A tryptophan on a helix of the target, the endoribonuclease YbeY from Candidatus Purcelliella pentastirinorum, was the landmark of this site, which also took in neighbouring strands and loops. All structures and changes in binding described here came from computational prediction, and none was measured experimentally.

Target sequence: MNKIILNIKFYIDYPSWFPCKDILKFWLNTIFEKYSKRIIKITLCIVNKSISRELNKLWRNKDNPTNVLTFPFVIPVFKILPIYSDIIVCSELIKNESLLLKQSVKNYWAYIIVHSSLHLMGYNHNNFKSARKMKKVEKYFLNLLNL

Starting minibinder, 71 residues: MDIYQISRAILAVIKFLVAIEHSNLSLEELRKAFKEFMSEIDKESGSDDDEFMEAAKQFIKEKFEKFEKKQ

Modelled complex:
Amino acid sequence: MNKIILNIKFYIDYPSWFPCKDILKFWLNTIFEKYSKRIIKITLCIVNKSISRELNKLWRNKDNPTNVLTFPFVIPVFKILPIYSDIIVCSELIKNESLLLKQSVKNYWAYIIVHSSLHLMGYNHNNFKSARKMKKVEKYFLNLLNL
Amino acid sequence: MDIYQISRAILAVIKFLVAIEHSNLSLEELRKAFKEFMSEIDKESGSDDDEFMEAAKQFIKEKFEKFEKKQ
Repeated sequence: MNKIILNIKFYIDYPSWFPCKDILKFWLNTIFEKYSKRIIKITLCIVNKSISRELNKLWRNKDNPTNVLTFPFVIPVFKILPIYSDIIVCSELIKNESLLLKQSVKNYWAYIIVHSSLHLMGYNHNNFKSARKMKKVEKYFLNLLNL
Repeated sequence: MDIYQISRAILAVIKFLVAIEHSNLSLEELRKAFKEFMSEIDKESGSDDDEFMEAAKQFIKEKFEKFEKKQ
């Protein structure tokens, strides 16, 4: 079983609807359970729309806010060291998008976490075949999380 | 090599952007923050992530210069 080290850094006032850390850690442990035997360290940075937009422009060359920015795993040569990723989330967009889709905020957060995690595992949706495979795996994990 | 180099750069950029959004900072306080953020980013020169770090440095520099001109 993989051990997830989750660090959450808030750059906004803590929203009352934000999922608790234990739930997020449970989701990540479930998703990454069979991915690697190494310790996985994830830093989750919660930002507003303005900062999301600037980061998306800086590192993706897209001048708009985005619900999540996922940076690829860094895999140190020494296997005793954790592999790590930074994930930047615009919680305002997640809340607003969940309302527009008439989904609970929790379920939409779960989808965002699963989607970002699959990108970290190397899934993509660049063509029809890869998109179908990724969507099938997304559905599998959402069902496993009872969502 | 600091295995957290990329993470520190991301966090430094975020902290700098937060500082710019605080409307009550003086230009002197922002100059101090800019120097601190640039120093933190420059500690890890020569890494495999040089392009990533240079983009972060240039971004912070450009944002600071734009803020300075508005004063």

The binder laid its first helix across the site, with Ile10 and Val13 against that tryptophan, Trp59, and Leu11, Ile14, Leu17 and Val18 continuing the hydrophobic face. Near the ends of this helix, Ser7 hydrogen bonded to target Asp86, and Glu21 to target Asn48 and Ser50. The binder's third helix added Phe52, Phe59 and a salt bridge from Lys63 to target Glu54. This design was the first baseline, the running best on which each candidate was built and against which it was judged.

The first candidate, Y4A/E21I, was expected to reduce affinity. Binder Tyr4, in the opening loop, had only grazed target Lys41, Pro82 and Tyr84, whereas Glu21 had made hydrogen bonds that an isoleucine side chain cannot. Their loss may have mattered, but the candidate could not be placed reliably on the target, and the two mutations were not separated.

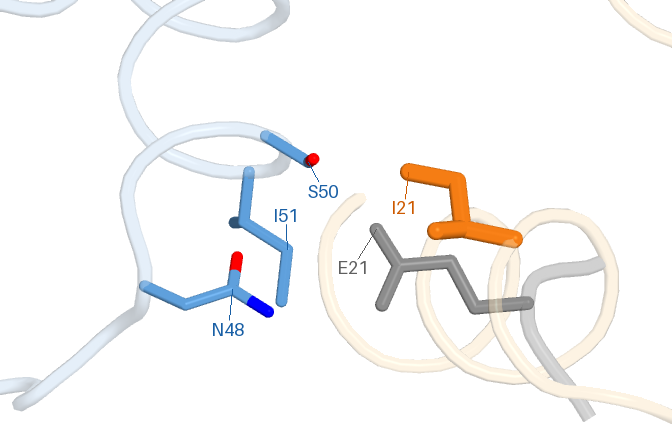
E21I beside target Asn48, Ser50 and Ile51, with the old side chain in gray, the new one in orange and target residues in blue. The close-ups each come from a single predicted structure, whose polar contacts are dashed; the discussion ignores those that don't recur across predictions.

Y4I/A55V/K63N was also expected to reduce affinity. Asparagine at binder position 63 lacked the charge and reach for the salt bridge to target Glu54, while valine put a branched side chain into the third helix where Ala55 had brushed target Leu58. With no dependable model of the complex, either remained a possible cause, as did losing Tyr4.

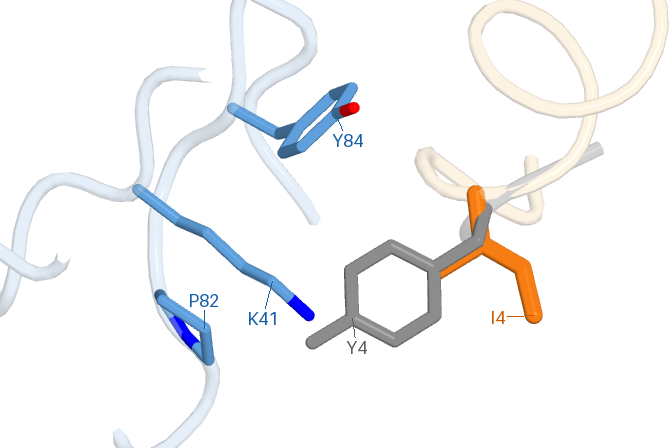
Y4I with target Lys41, Pro82 and Tyr84.

S7L, made alone, lowered the expected affinity. It removed the binder hydroxyl that had bonded to target Asp86 and offered that carboxylate a larger, nonpolar neighbour. The binding mode became uncertain, which suggested that the starting design, at least, relied on this small polar contact.

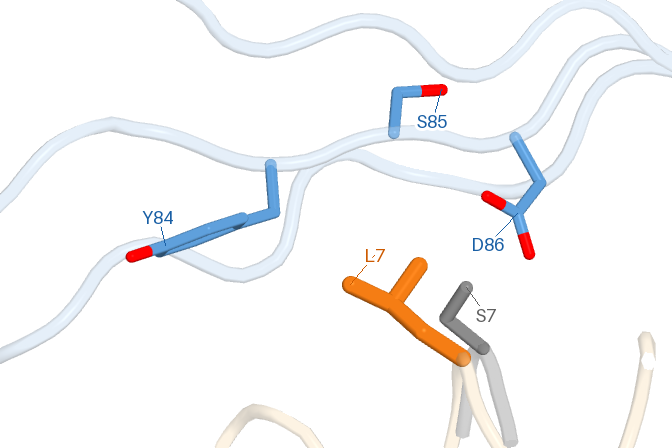
S7L near target Tyr84, Ser85 and Asp86.

L11M/E21A/A56G was expected to reduce affinity sharply. Binder Leu11 had rested against target Lys9, and Ala56 had lightly touched target Trp59. Alanine could not keep the hydrogen bonds of Glu21, and glycine may have loosened the third helix, but no trustworthy complex emerged to show which effect mattered.

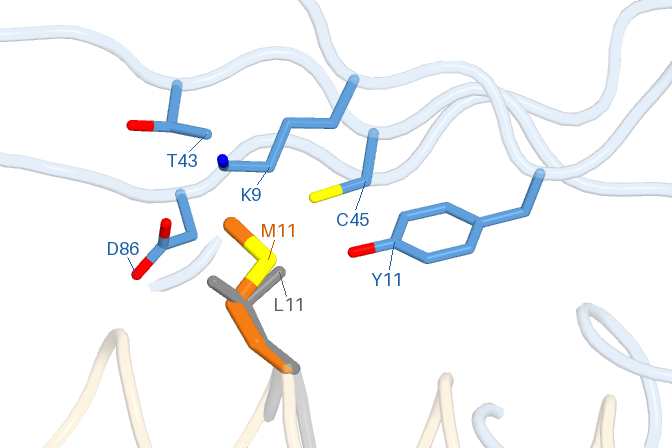
L11M among target Lys9, Tyr11, Thr43, Cys45 and Asp86.

A large drop in affinity was likewise predicted for E21K/F52H. Binder Phe52 had lain against target Trp59 and Phe71, an aromatic patch probably less suited to the smaller, more polar histidine. Lysine simultaneously reversed the charge at binder position 21. The candidate had no well-defined placement, and neither mutation could be singled out.

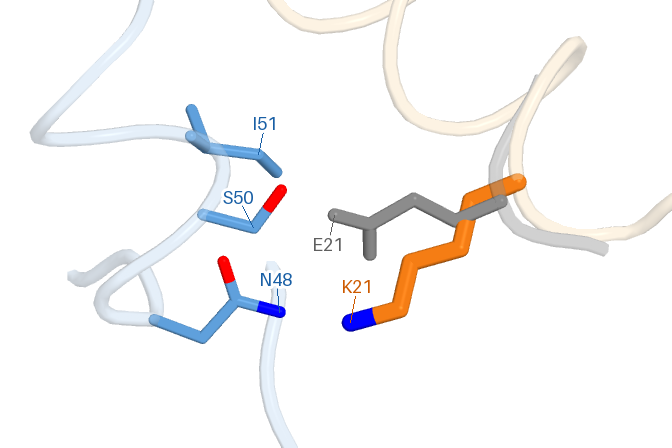
E21K with target Asn48, Ser50 and Ile51.

Y4L/S7I/L11I was expected to reduce affinity greatly. Besides replacing the loop tyrosine, it removed the serine bonded to target Asp86 and reshaped the side chain that had met target Lys9. Two beta-branched residues a turn apart may have fitted poorly against the target's strands, though the model was too uncertain to show it.

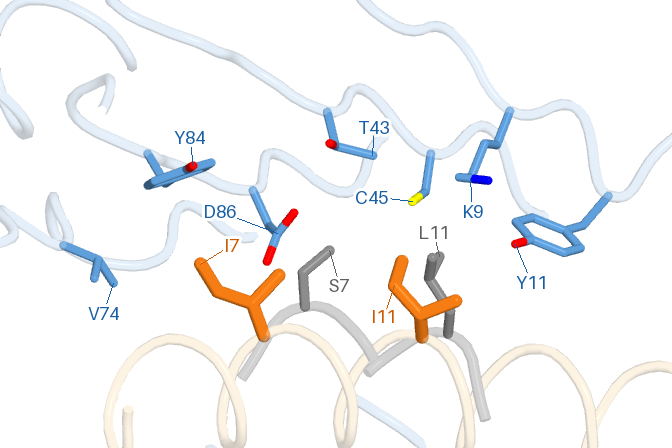
S7I and L11I facing target residues including Lys9, Thr43, Tyr84 and Asp86.

I6R/E21F was expected to enhance affinity and became the baseline. Binder Phe21 traded the glutamate's hydrogen bonds for packing against target Ser50, Ile51 and Glu54. Arg6 found no lasting partner, where Ile6 had skimmed target Val74 and Tyr84. Elsewhere, binder Ile3, Ile14 and Leu17 lost contact with target Pro76, Val47 and Leu55, respectively. The ring lying along the target helix offered a plausible explanation, but the gain belonged to the pair.

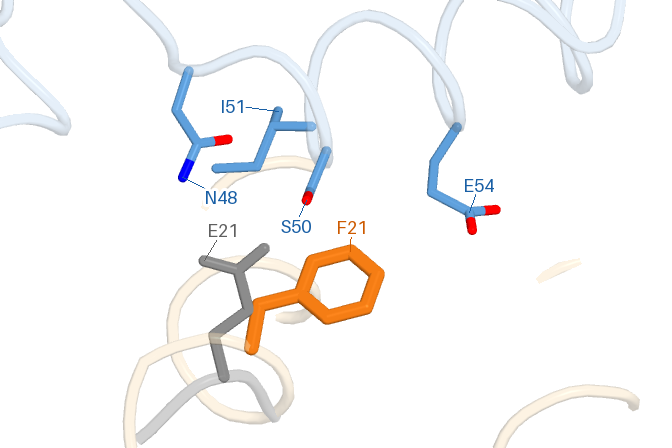
E21F beside target Asn48, Ser50, Ile51 and Glu54.

On this new baseline, V13F was expected to reduce affinity severely. Binder Val13 had sat against target Leu58 and Trp59, in the middle of the interface. With phenylalanine there, no convincing complex formed, most likely because a space that suited valine could not take an aromatic ring.

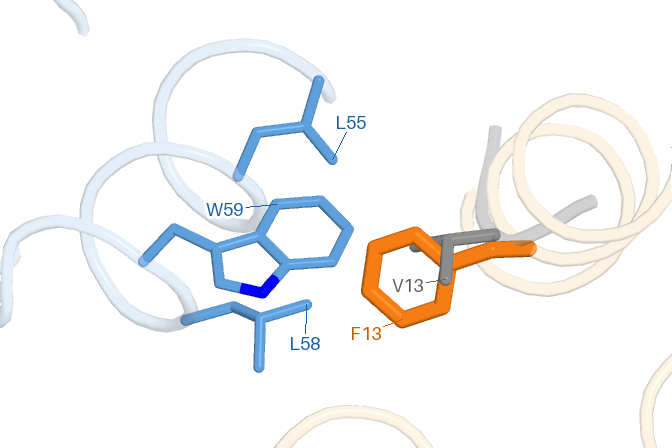
V13F, overlaid on the earlier design's pose, with target Leu55, Leu58 and Trp59.

L17W/A56V also brought a large predicted loss of affinity. In the baseline, binder Leu17 packed against target Ile51 and Glu54, and Ala56 against target Trp59. Both mutations added bulk where the surfaces already met, so crowding was a reasonable inference, although the candidate's position was unresolved.

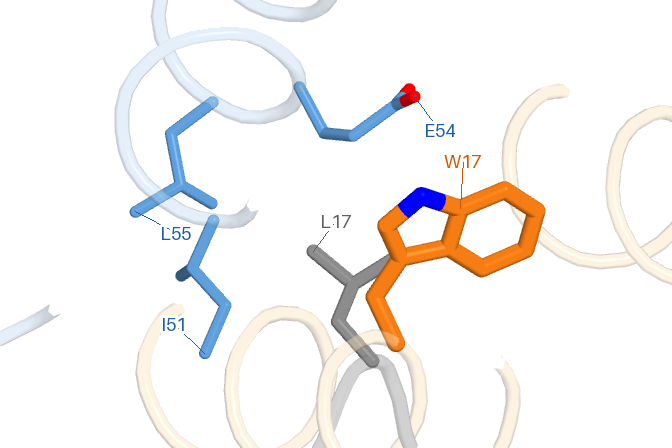
L17W, superimposed on the earlier design's pose, with target Ile51, Glu54 and Leu55.

Y4T/F21E/H22S was expected to enhance affinity, and all three mutations were carried forward. Binder Thr4 touched target Val74 as well as Tyr84, which the tyrosine had contacted. The restored Glu21 bonded again to target Asn48 and Ser50, while Ser22 gave up the bond His22 had made to Asn48.

Contacts near the binder's N-terminus shifted too. Asp2 gained a backbone hydrogen bond with target Lys41, and Arg6 now lay on target Phe71 and bonded to the backbone of Pro72. Binder Ser7 left target Tyr84, and binder Ala56 left Trp59. The smaller residue at position 4 may have let this end settle differently, but no candidate isolated that effect.

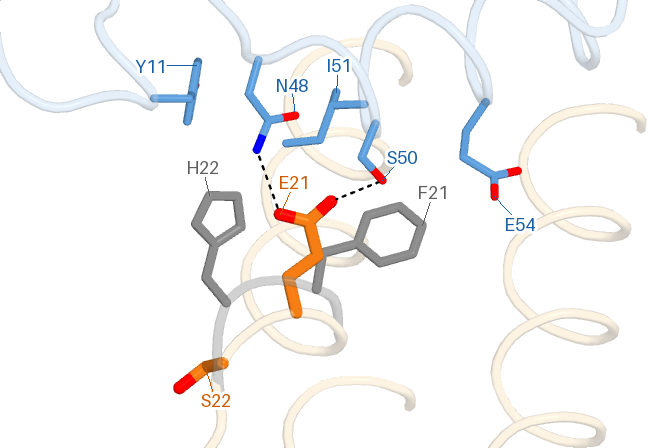
F21E and H22S near target Tyr11, Asn48, Ser50, Ile51 and Glu54.

E21Q left the expected affinity about the same and was not kept. Binder Gln21 held the hydrogen bond to target Ser50 but lost the one to Asn48. In this background, neither the negative charge nor the second bond appeared essential.

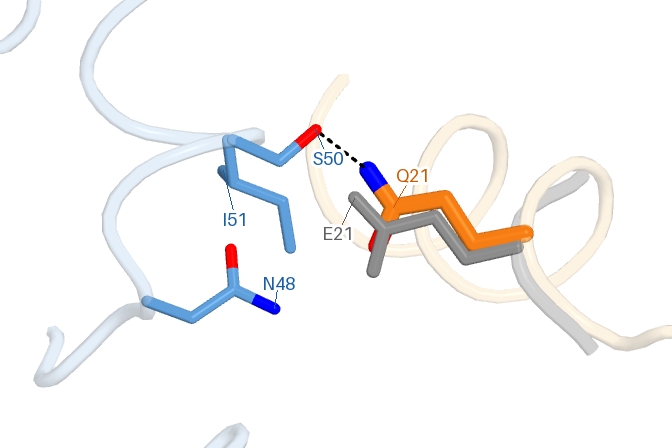
E21Q alongside target Asn48, Ser50 and Ile51.

I3D/Q58A made no appreciable difference to predicted affinity, so the baseline stood. Binder Ile3 no longer had a steady partner, and the aspartate only just reached target Lys41, without forming a salt bridge. Binder position 58 made no consistent contact with either side chain.

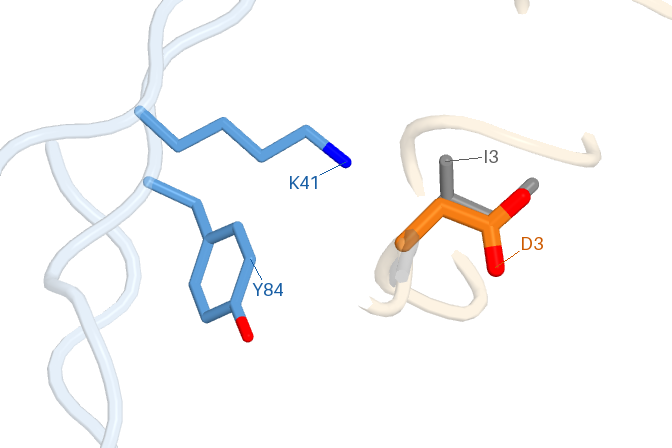
I3D with target Lys41 and Tyr84.

E44A was expected to enhance affinity and was adopted. The position lay on the binder's second helix, where neither glutamate nor alanine engaged the target. Elsewhere, binder Glu21 gained packing with target Ile51, and binder Phe59 with target Lys57. Alanine favors helices and may have steadied the fold, but direct contacts at the mutation did not explain the result.

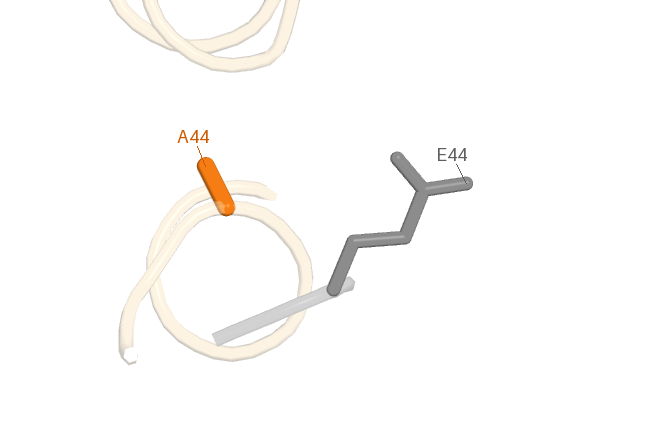
E44A, with the old binder laid onto the new pose and no target residue near enough to draw.

With F52M, affinity was expected to stay essentially level, and the phenylalanine was retained. Methionine at this third-helix position met the same target residues, Trp59 and Phe71. That patch therefore seemed to need a sizeable hydrophobic partner, though not necessarily a ring.

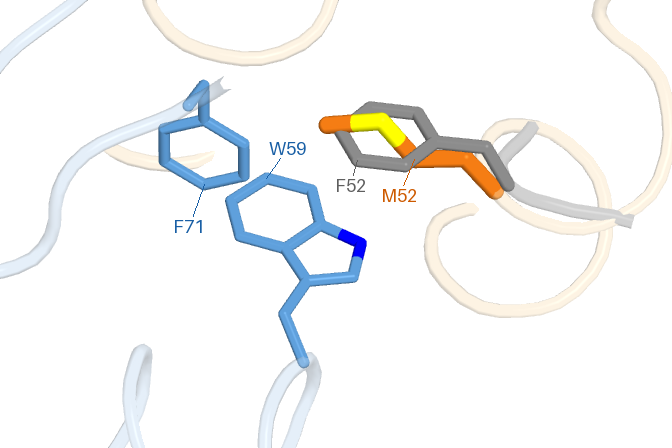
F52M against target Trp59 and Phe71.

S7L/A12S/D49F was expected to reduce affinity substantially. Of the three binder residues, only Ser7 had held a steady contact, its bond to target Asp86. Serine at position 12 could have weakened the first helix, and phenylalanine in place of Asp49 could have disturbed a binder loop. No reliable complex was available to check either idea.

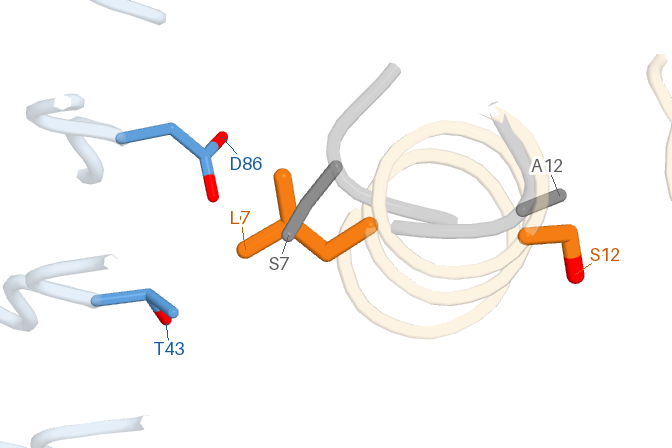
S7L and A12S, placed on the earlier design's pose, with target Thr43 and Asp86.

S7L alone, on the same baseline, was expected to leave affinity roughly unchanged and was not carried forward. Binder Leu7 replaced the hydrogen bond with packing against target Thr43 and Asp86, and Leu17 regained target Leu55. The same mutation had hurt the starting design, so the later interface was apparently more forgiving. The preceding candidate's large loss thus seemed to require A12S, D49F or both, perhaps in concert with the leucine.

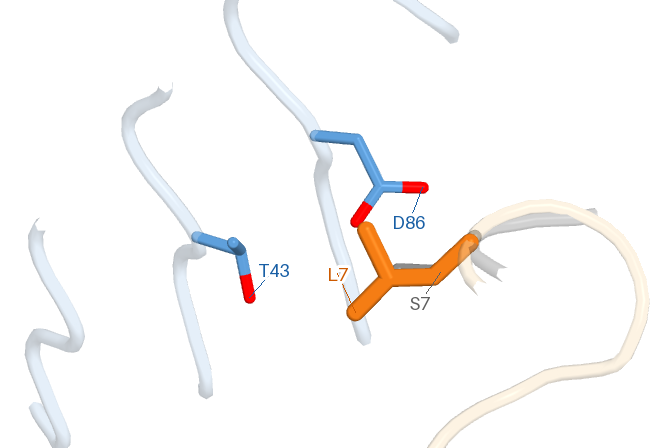
S7L next to target Thr43 and Asp86.

T4W/S7R/F52M was expected to reduce affinity. Binder Thr4 had packed against target Phe73 and Tyr84, whereas tryptophan merely brushed Lys41. Arg7 exchanged the bond to target Asp86 for one to Thr43 and brought its positive charge close to target Lys9. Binder Met52 kept the usual partners, and Leu17 picked up target Leu55. Since F52M alone had been neutral, lost loop packing and charge repulsion were the likelier causes.

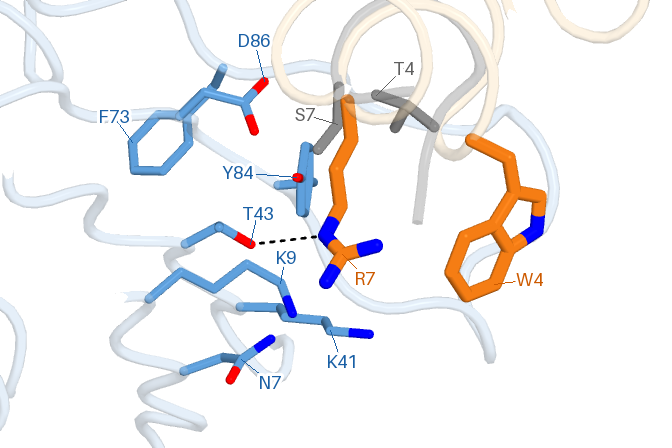
S7R and T4W among target residues including Lys9, Lys41, Thr43, Phe73, Tyr84 and Asp86.

For A33L/F52M, the expectation was again reduced affinity. Binder position 33, on the second helix, had no steady target contact before or after, and Met52 still met target Trp59 and Phe71. Yet binder Leu11, Glu21 and Phe59 lost their packing with target Lys9, Ile51 and Lys57, respectively, while Ile10 gained target Ile88. Given the neutral result for F52M on this baseline, the larger Leu33 may have shifted the helical bundle, alone or together with the methionine.

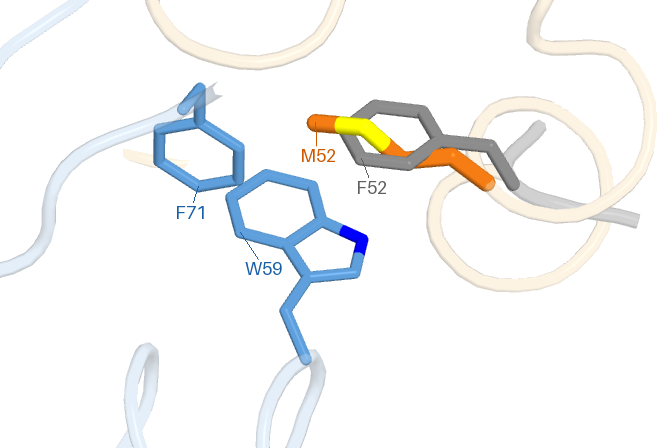
F52M shown with target Trp59 and Phe71.

The best design overall was the baseline established by E44A. It differed from the start by Y4T/I6R/H22S/E44A, which together were expected to enhance affinity greatly, and its interface was modelled with confidence.

Final sequence: MDITQRSRAILAVIKFLVAIESSNLSLEELRKAFKEFMSEIDKASGSDDDEFMEAAKQFIKEKFEKFEKKQ

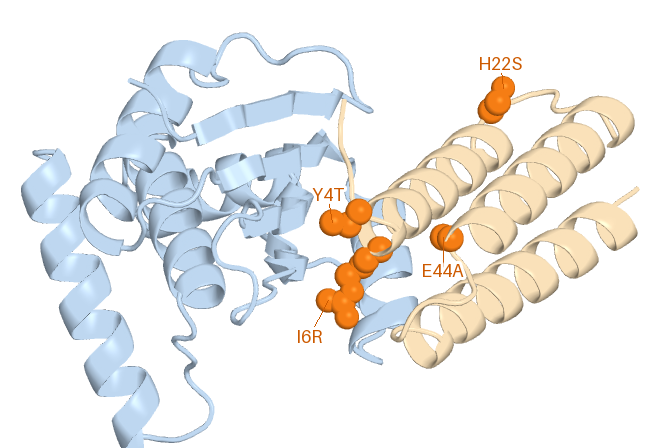
The whole final complex, with the target in pale blue, the binder in pale orange and side chains that differ from the start as orange spheres.

Taken together, the predictions favored a closely fitted aliphatic face on the binder's first helix. Ile10 and Val13 met target Trp59, Ile14 reached across target Tyr11, Cys45, Val47, Ile51 and Leu55, and Leu11, Leu17 and Val18 filled out the surface. From the third helix, phenylalanine or methionine at position 52 suited target Trp59 and Phe71, while Phe59 and Lys63 engaged the helix around target Glu54. Binder positions 10, 14, 18 and 59 were never varied, so their importance rested on modelled contacts alone.

At the edges, the favored binder had a compact threonine at position 4, an arginine at 6 reaching the backbone of target Pro72, and glutamate or glutamine at 21 bonding to target Ser50. Serine was the safer choice at binder position 7, opposite target Asp86, with leucine tolerated only in the later background. The clearest thing to avoid was an aromatic ring at binder position 13. Combined mutations argued more tentatively against extra bulk at 17, 33 or 56, a polar residue at 52, removal of the Lys63 salt bridge, and a positive charge beside target Lys9.